The target is Complex 1 LYR protein domain-containing protein.

Target sequence: MSTDARRRVLRLYKELLYVGQTYPAGFENYFRPKLRAAFKAKASLADPRDIERAINLGEYVYKEIEALHFLKKYRTMKQRYG

Starting antibody Fv, numbered sequentially along each chain: VH: QVQLQESGAELVRPGASVKLSCKASGYTSTYNWMNWVKQRPGQGLEWIGNIHPEDGITNYNQKFKDKATLTVDKSSNTAYIQLSSPTSEDSAVYYCTRTGPTYSYWGQGTTLTVSA VL: DIQLTQSPALMSASPGEKVTMTCSASSSVDLMYWYQQKPRSSPKPWIYLTDFLQSGVPARFSGSGSGTSYSLTISSMEAEDAATYYCQQVRNGIYTFGGGTKLELK

Co-folded model of the target and the binder:
């Protein structure tokens, strides 16, 4: 994995850790473990095409999490008497 | 770029409720929680809490849960912090900030002085 | 909640010296942020995601750490670097700032 690709992957991982802090299913018990497992499973990727596909999937997941933050109804139902 | 315009300096008597405002314009991300930070003269930064502008869901520092009330007016894109029963300990600069994973935008700060 | 302890509270450095300040967390965190503040100014974002420099921050700055131990390093002190530096973490949507390290020019 190139130094640039490694830095992009690390940045994406950290960005996902940040935005996942308020994930509705829970950060500590759901989001963080699944995120770590997904990135560990991809740690041995060597083919640049496989690495780029993994990055694109992670960026798609990031956009999905951002969209969840727009869902007022969803947050209200999850945060009632929190 | 994101701009955060805070209300002007306030001088209040002890016990008189006070409400400070922060108007936001421009957005770079949908992760848009508004945070409030207190800094007393010569002291460090204290996070008070945050609020989501779409639905008003809040998170508070437990130290401030009985002192501060955070609200938003979505139509004017303005966040508010109301301080109950102010004392001299509440004299500080209050910052609003919009912070995401890779960015942190800060208002200019509002100085609150609670007269003795 | 997580407590952040910055050390030292106050330090001095001459131009050209290497500067290192630390931020210790009471329990493990994933990410650390650093802010620079000069008198009569709002804090400026300085380092994000532990080790990435905000736009405009000189390359002499670096961040490092993991778990409970994080640091900010200036490879060669310059006069403009005199400021107070705050670390900050977020976990489960709750933010904490350290008490600050005031860096003075010797």
């Amino acid at each position: 994995m190139s130094t640039d690709a490694r830095r992009r992957v690390l940045r994406l991982y950290k960005e996902l850790l940040y935005v996942g802090q308020t994930y509705p299913a829970g950060f500590e018990n759901y989001f963080r473990p699944k995120l770590r497992a997904a990135f560990k499973a991809k740690a041995s990727l060597a083919d640049p095409r496989d690495i780029e596909r993994a990055i694109n999937l992670g960026e798609y997941v990031y956009k999905e999490i951002e969209a969840l933050h727009f869902l007022k109804k969803y947050r209200t139902m999850k945060q009632r008497y929190g | 770029q994101v701009q955060l315009q805070e209300s002007g300096a306030e001088l209040v008597r002890p016990g008189a409720s006070v409400k400070l405002s922060c108007k936001a314009s421009g957005y770079t991300s949908t992760y848009n929680w508004m945070n409030w930070v207190k800094q007393r003269p010569g002291q460090g930064l204290e996070w008070i809490g945050n609020i989501h502008p779409e639905d008003g869901i809040t998170n508070y520092n437990q130290k401030f849960k009985d002192k501060a009330t955070l609200t938003v007016d979505k139509s004017s894109n303005t966040a508010y912090i109301q301080l109950s029963s102010p004392t001299s300990e509440d004299s500080a600069v209050y910052y609003c900030t919009r912070t995401g994973p890779t960015y942190s935008y800060w208002g200019q700060g509002t100085t609150l002085t609670v007269s003795a | 909640d997580i407590q952040l302890t910055q050390s030292p509270a106050l330090m001095s450095a001459s131009p050209g010296e290497k500067v290192t300040m630390t931020c210790s967390a009471s329990s493990s965190v994933d990410l650390m942020y650093w802010y620079q503040q000069k008198p009569r100014s709002s804090p400026k974002p300085w380092i994000y995601l532990t080790d990435f420099l905000q736009s405009g921050v000189p390359a002499r700055f670096s961040g490092s750490g993991s778990g409970t131990s994080y640091s900010l390093t200036i490879s060669s002190m310059e006069a403009e670097d005199a400021a107070t530096y705050y670390c900050q973490q977020v976990r489960n949507g709750i933010y904490t700032f350290g008490g600050g390290t005031k860096l003075e020019l010797k």

All structures and effects come from comparing computed predictions, and none is measured.

## Candidate 1

Problem: Does light-chain Arg91Thr compromise recognition of the target?

Solution: No, predicted recognition is unaffected, and the starting design remains the parent. In CDR-L3, Arg91 forms a salt bridge with target Glu28, whereas threonine only grazes target Gln21. The bridge seems dispensable, though new contacts elsewhere may compensate.

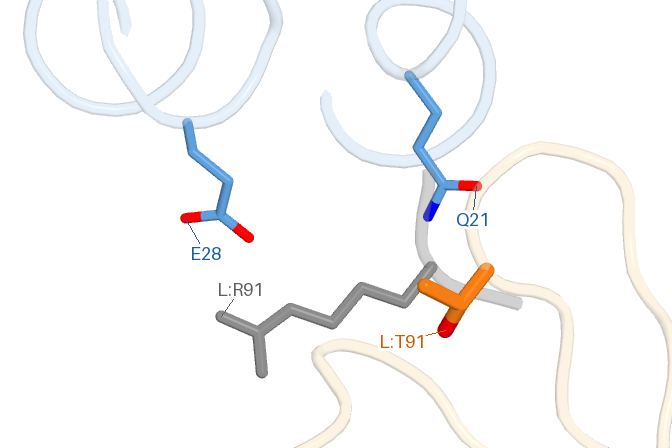
Light-chain Arg91Thr near target Gln21 and Glu28, with the old side chain gray, the new orange and the target blue. Dashes in these pictures mark polar contacts in a single prediction; the text goes by what most predictions agree on, which may be fewer bonds.

## Candidate 2

Problem: Gain, loss or no change from heavy-chain Asp55Phe with light-chain Leu31Ile?

Solution: No real change is predicted, so neither is kept. Asp55 in CDR-H2 has no stable contact, while phenylalanine rests against target Leu71 and Arg75. In CDR-L1, Ile31 retains leucine's contacts with target Lys14 and Tyr18 but loses Leu17. The effects may offset each other.

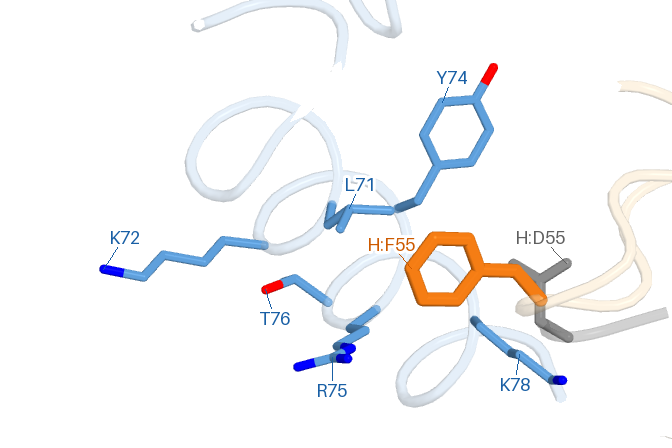
Heavy-chain Asp55Phe near target Leu71, Tyr74 and Arg75.

## Candidate 3

Problem: Could you say whether the binder attaches better after heavy-chain Asp55Glu and Thr99Asp?

Solution: No, it is expected to attach about as before, and the parent stays. The longer Glu55 reaches target Tyr74 and Arg75, making a salt bridge and a backbone hydrogen bond with the arginine. Position 99 in CDR-H3 only brushes target Tyr18 either way. Placing a charge there might cancel a benefit, but neither mutation is tested alone.

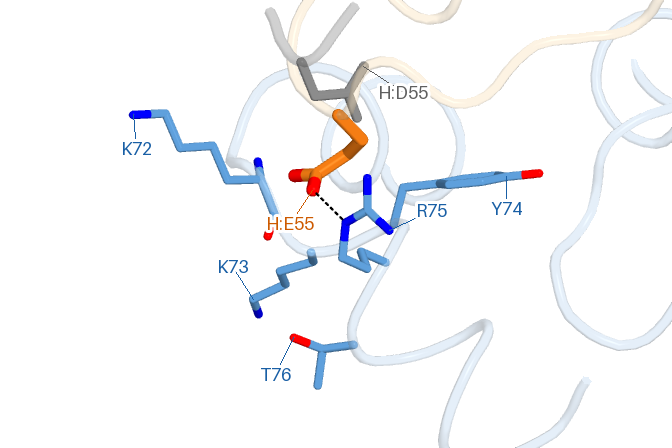
Heavy-chain Asp55Glu near target Tyr74 and Arg75.

## Candidate 4

Problem: Can you tell me whether heavy-chain Asp55Asn with Pro101Leu damages the interface?

Solution: No, predicted binding likely holds, and the parent is unchanged. Unlike aspartate, Asn55 hydrogen-bonds to the backbone of target His69 and, through its own backbone, to target Arg75. In CDR-H3, Leu101 keeps proline's contact with target Glu15 but trades Tyr18 for Tyr62, and heavy-chain Thr102 loses Glu15. Gains in one loop may balance losses in the other.

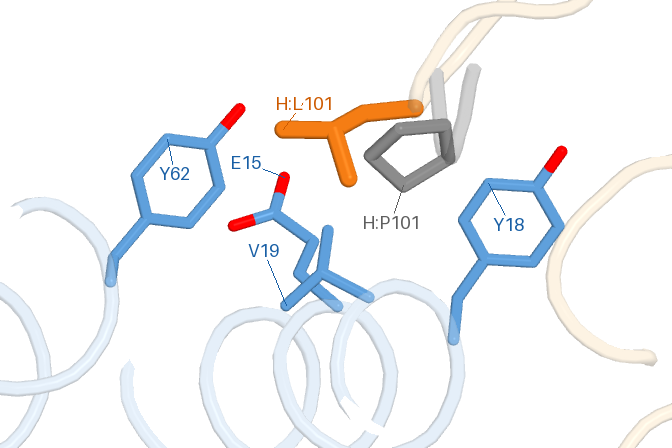
Heavy-chain Pro101Leu near target Glu15, Tyr18 and Tyr62.

## Candidate 5

Problem: Is recognition compromised by light-chain Arg91Lys?

Solution: No, modelled recognition is much the same, and arginine stays. Lysine keeps the positive charge but loses the salt bridge, scarcely reaching target Gln21 and Glu28. As with threonine, the bridge appears to matter little.

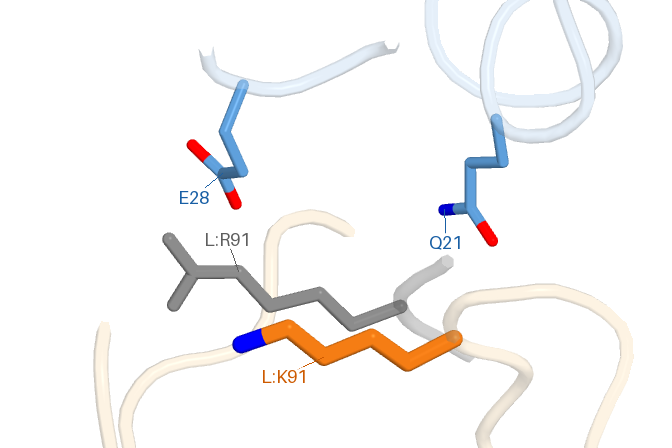
Light-chain Arg91Lys near target Gln21 and Glu28.

## Candidate 6

Problem: Gain, loss or no change from heavy-chain Ser29Ile with His52Phe?

Solution: A predicted loss, so both are dropped. Ile29 in CDR-H1 gives up serine's faint contact with target Glu66, while Phe52 in CDR-H2 meets target Lys73, where histidine had no stable partner. Heavy-chain Tyr31 leaves target Tyr18, Val19 and His69 for Phe70. That shift may be the cost, and either mutation could cause it.

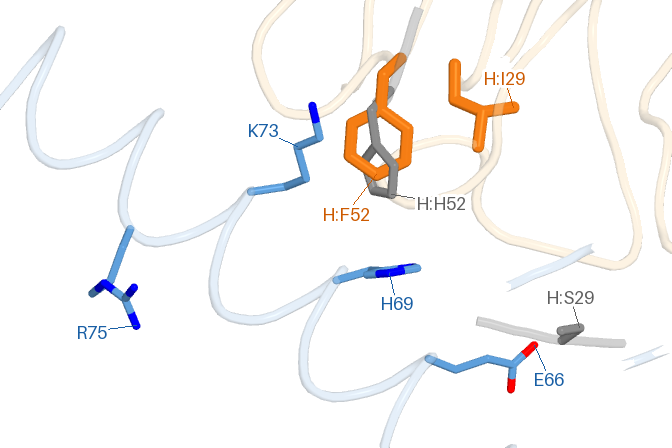
Heavy-chain His52Phe and Ser29Ile near target Glu66, His69 and Lys73.

## Candidate 7

Problem: Does the binder attach better after light-chain Asn92Gly?

Solution: No, predicted attachment is about as before, and asparagine stays. This CDR-L3 residue hydrogen-bonds to target Gln21 through its backbone, which glycine does equally well without a side chain.

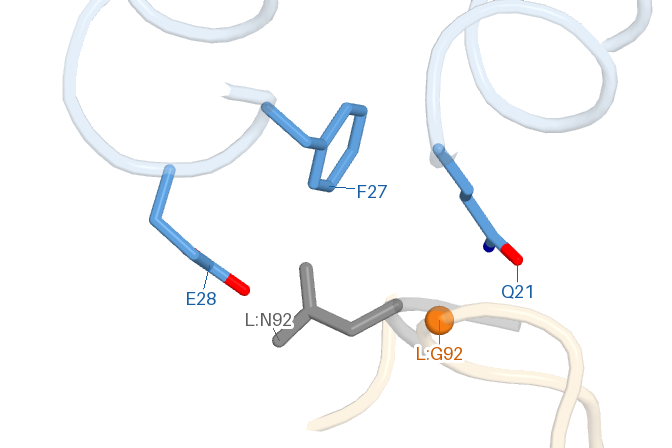
Light-chain Asn92Gly near target Gln21, Phe27 and Glu28.

## Candidate 8

Problem: Can you tell me whether heavy-chain Asp55Asn alone damages the interface?

Solution: No, it is predicted to benefit binding, and this becomes the parent. Asn55 again makes the hydrogen bonds to target His69 and Arg75 that aspartate lacks. An amide can donate a hydrogen bond to a backbone carbonyl, which a charged carboxylate cannot. Heavy-chain Trp33, His52 and Glu54 also settle against target Thr22, His69 and Phe70, respectively. Pro101Leu therefore seems to have masked this gain earlier.

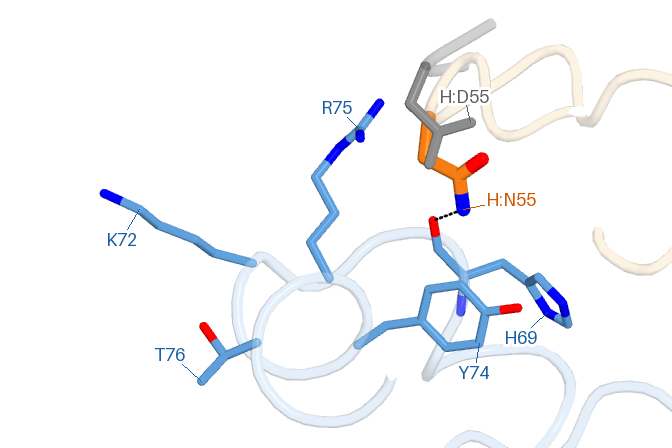
Heavy-chain Asp55Asn near target His69, Tyr74 and Arg75.

## Candidate 9

Problem: Does heavy-chain Pro101Trp compromise recognition?

Solution: Yes, predicted recognition is compromised, and proline stays. In the parent, Pro101 nestles against target Glu15, Tyr18, Val19 and Tyr62. Tryptophan adds target Leu12 and a hydrogen bond to Glu15 but, like leucine, loses Tyr18. Proline's compact, rigid ring probably fits here better than a larger side chain.

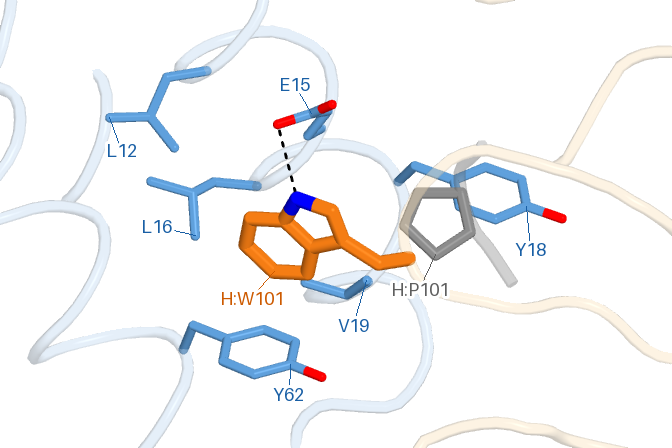
Heavy-chain Pro101Trp near target Leu12, Glu15, Tyr18, Val19 and Tyr62.

## Candidate 10

Problem: Gain, loss or no change from light-chain Leu49Gln?

Solution: A computed loss, so leucine stays. Leu49 in CDR-L2 lies against target Lys14 and Glu15. Glutamine keeps the Lys14 contact and backbone hydrogen bond but loses Glu15, and heavy-chain Pro101 parts from target Val19. A nonpolar group may better cover the carbon stems of these charged residues.

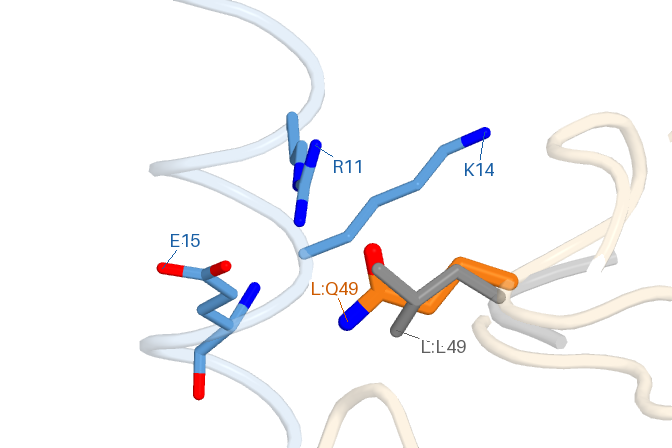
Light-chain Leu49Gln near target Arg11, Lys14 and Glu15.

## Candidate 11

Problem: Could you say whether the binder attaches better after light-chain Tyr33Leu?

Solution: No, it is expected to attach about as before, and tyrosine stays. Tyr33 in CDR-L1 touches target Tyr18, while leucine makes no lasting contact. Light-chain Tyr95 now leans on that target ring, perhaps making up the difference.

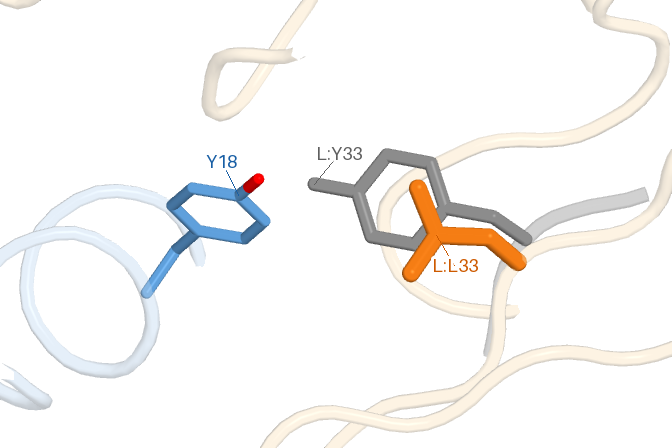
Light-chain Tyr33Leu near target Tyr18.

## Candidate 12

Problem: Does heavy-chain Asn55Gln damage the interface?

Solution: No, predicted binding likely holds, and asparagine stays. Glutamine preserves the hydrogen bonds to target His69 and Arg75, adds one to the backbone of Leu71 and touches Tyr74. The amide seems to count for more than its reach.

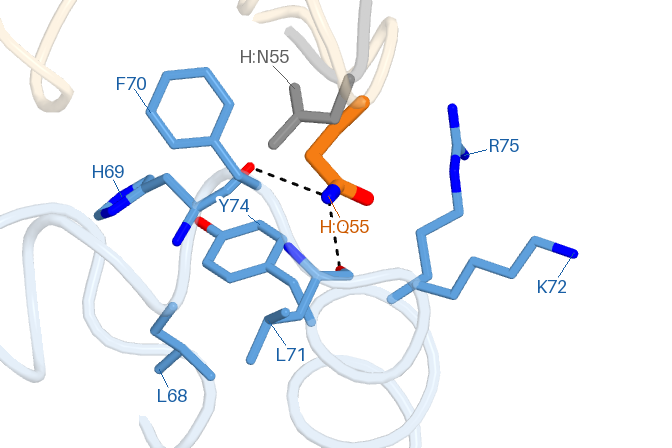
Heavy-chain Asn55Gln near target His69, Leu71, Tyr74 and Arg75.

## Candidate 13

Problem: Is recognition compromised by light-chain Leu31Trp?

Solution: Yes, modelled recognition suffers, and leucine stays. Both residues contact target Lys14, Leu17 and Tyr18, but the bulky indole may displace its neighbors. Heavy-chain Thr99 loses its hydrogen bond to target Tyr18, heavy-chain Pro101 loses target Val19, and light-chain Asp30 loses target Leu17.

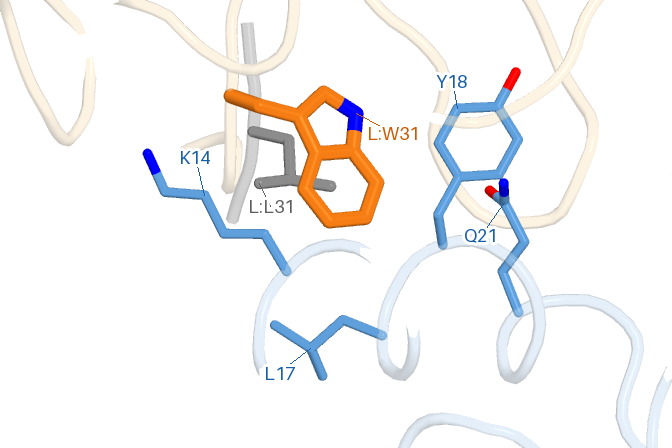
Light-chain Leu31Trp near target Lys14, Leu17 and Tyr18.

## Candidate 14

Problem: Gain, loss or no change from light-chain Phe52Tyr with Arg91Tyr?

Solution: A predicted gain, and both enter the parent. Tyr52 in CDR-L2 rests on target Arg11 just as phenylalanine does. Tyr91 exchanges the Glu28 salt bridge and a backbone hydrogen bond to Gln21 for packing against target Phe27, Glu28 and Arg32. Light-chain Asn92 and Gly93 add hydrogen bonds to target Glu28 and Gln21, respectively. The ring at 91 plausibly covers surface that threonine and lysine miss, but neither mutation is isolated.

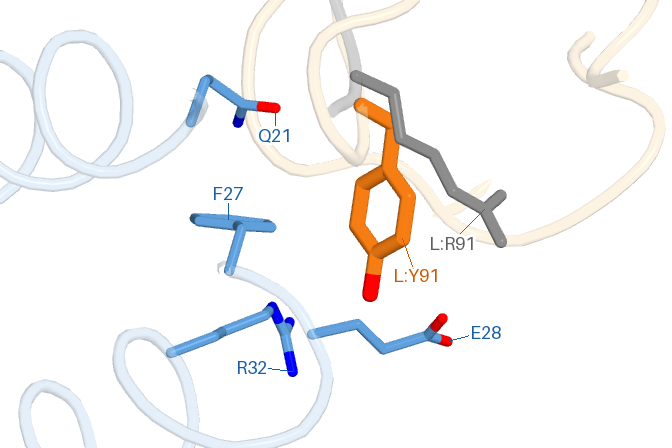
Light-chain Arg91Tyr near target Phe27, Glu28 and Arg32.

## Candidate 15

Problem: Does the binder attach better after heavy-chain Asn32Ser?

Solution: No, predicted attachment is about the same, and asparagine stays. Neither residue at this CDR-H1 position makes a stable target contact, which probably explains the indifference.

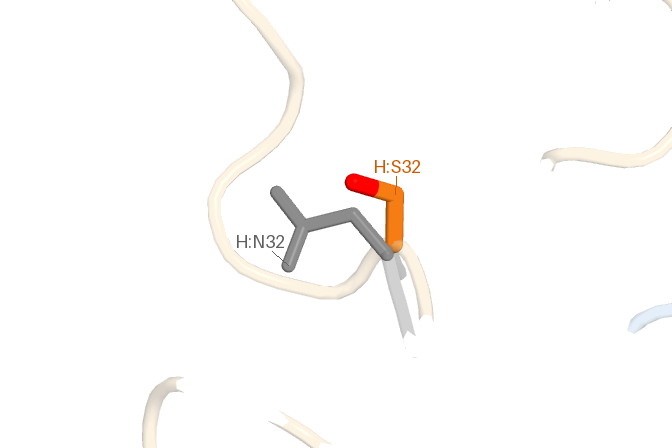
Heavy-chain Asn32Ser, with no target residue close enough to draw.

## Candidate 16

Problem: Can you tell me whether heavy-chain His52Asn with Pro101Tyr damages the interface?

Solution: Yes, predicted binding likely suffers, and both are dropped. Asn52 only skims target His69, against which histidine packs. Tyr101 keeps target Glu15, Tyr18 and Tyr62 but loses Val19, while heavy-chain Tyr31 and Thr102 lose packing on target Tyr18 and Glu15, respectively. Bulk at 101 again looks unhelpful, though either mutation could be responsible.

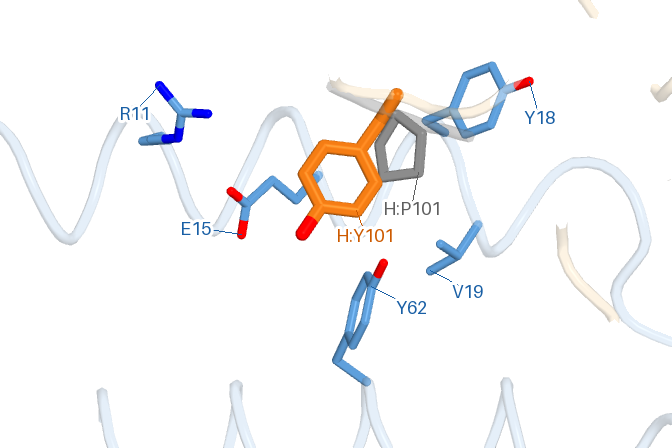
Heavy-chain Pro101Tyr near target Glu15, Tyr18, Val19 and Tyr62.

## What this target wants

Candidate 14 is the best overall, carrying heavy-chain Asp55Asn and light-chain Phe52Tyr and Arg91Tyr. It is predicted to bind better than the start, with moderate confidence in the modelled interface.

Final sequence: VH: QVQLQESGAELVRPGASVKLSCKASGYTSTYNWMNWVKQRPGQGLEWIGNIHPENGITNYNQKFKDKATLTVDKSSNTAYIQLSSPTSEDSAVYYCTRTGPTYSYWGQGTTLTVSA VL: DIQLTQSPALMSASPGEKVTMTCSASSSVDLMYWYQQKPRSSPKPWIYLTDYLQSGVPARFSGSGSGTSYSLTISSMEAEDAATYYCQQVYNGIYTFGGGTKLELK

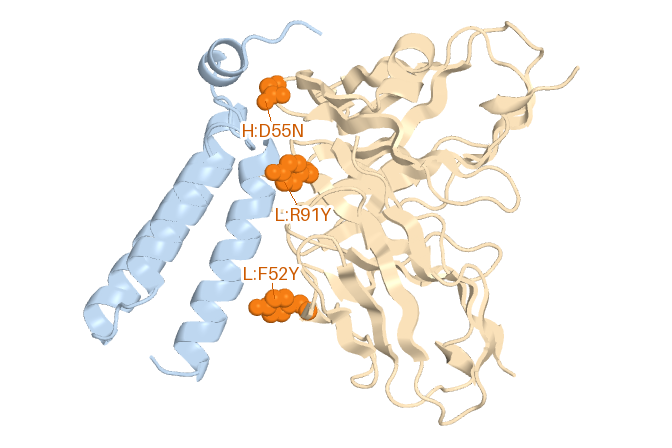
The final complex, with the target pale blue, the binder pale orange and the changed side chains as orange spheres.

The modelled interface centers on the target helix bearing Lys14, Glu15 and Tyr18. Here the predictions favor compact nonpolar residues: heavy-chain Pro101 and light-chain Leu31 and Leu49. Heavy-chain Tyr31 and Thr99 and light-chain Tyr95 help surround target Tyr18, while light-chain Asp30 and Asp51 pair with target Arg32 and Lys14, respectively.

Near target His69 and Arg75, the predictions favor a neutral amide, asparagine or glutamine, at heavy-chain 55. Tyrosines at light-chain 91 and 52, facing target Phe27 and Arg11 respectively, are favored as a pair, and a positive charge at 91 appears unnecessary.

The predictions argue against larger residues at heavy-chain 101, tryptophan at light-chain 31 and glutamine at light-chain 49. Replacing heavy-chain His52 also looks risky, although it is only tested alongside other mutations.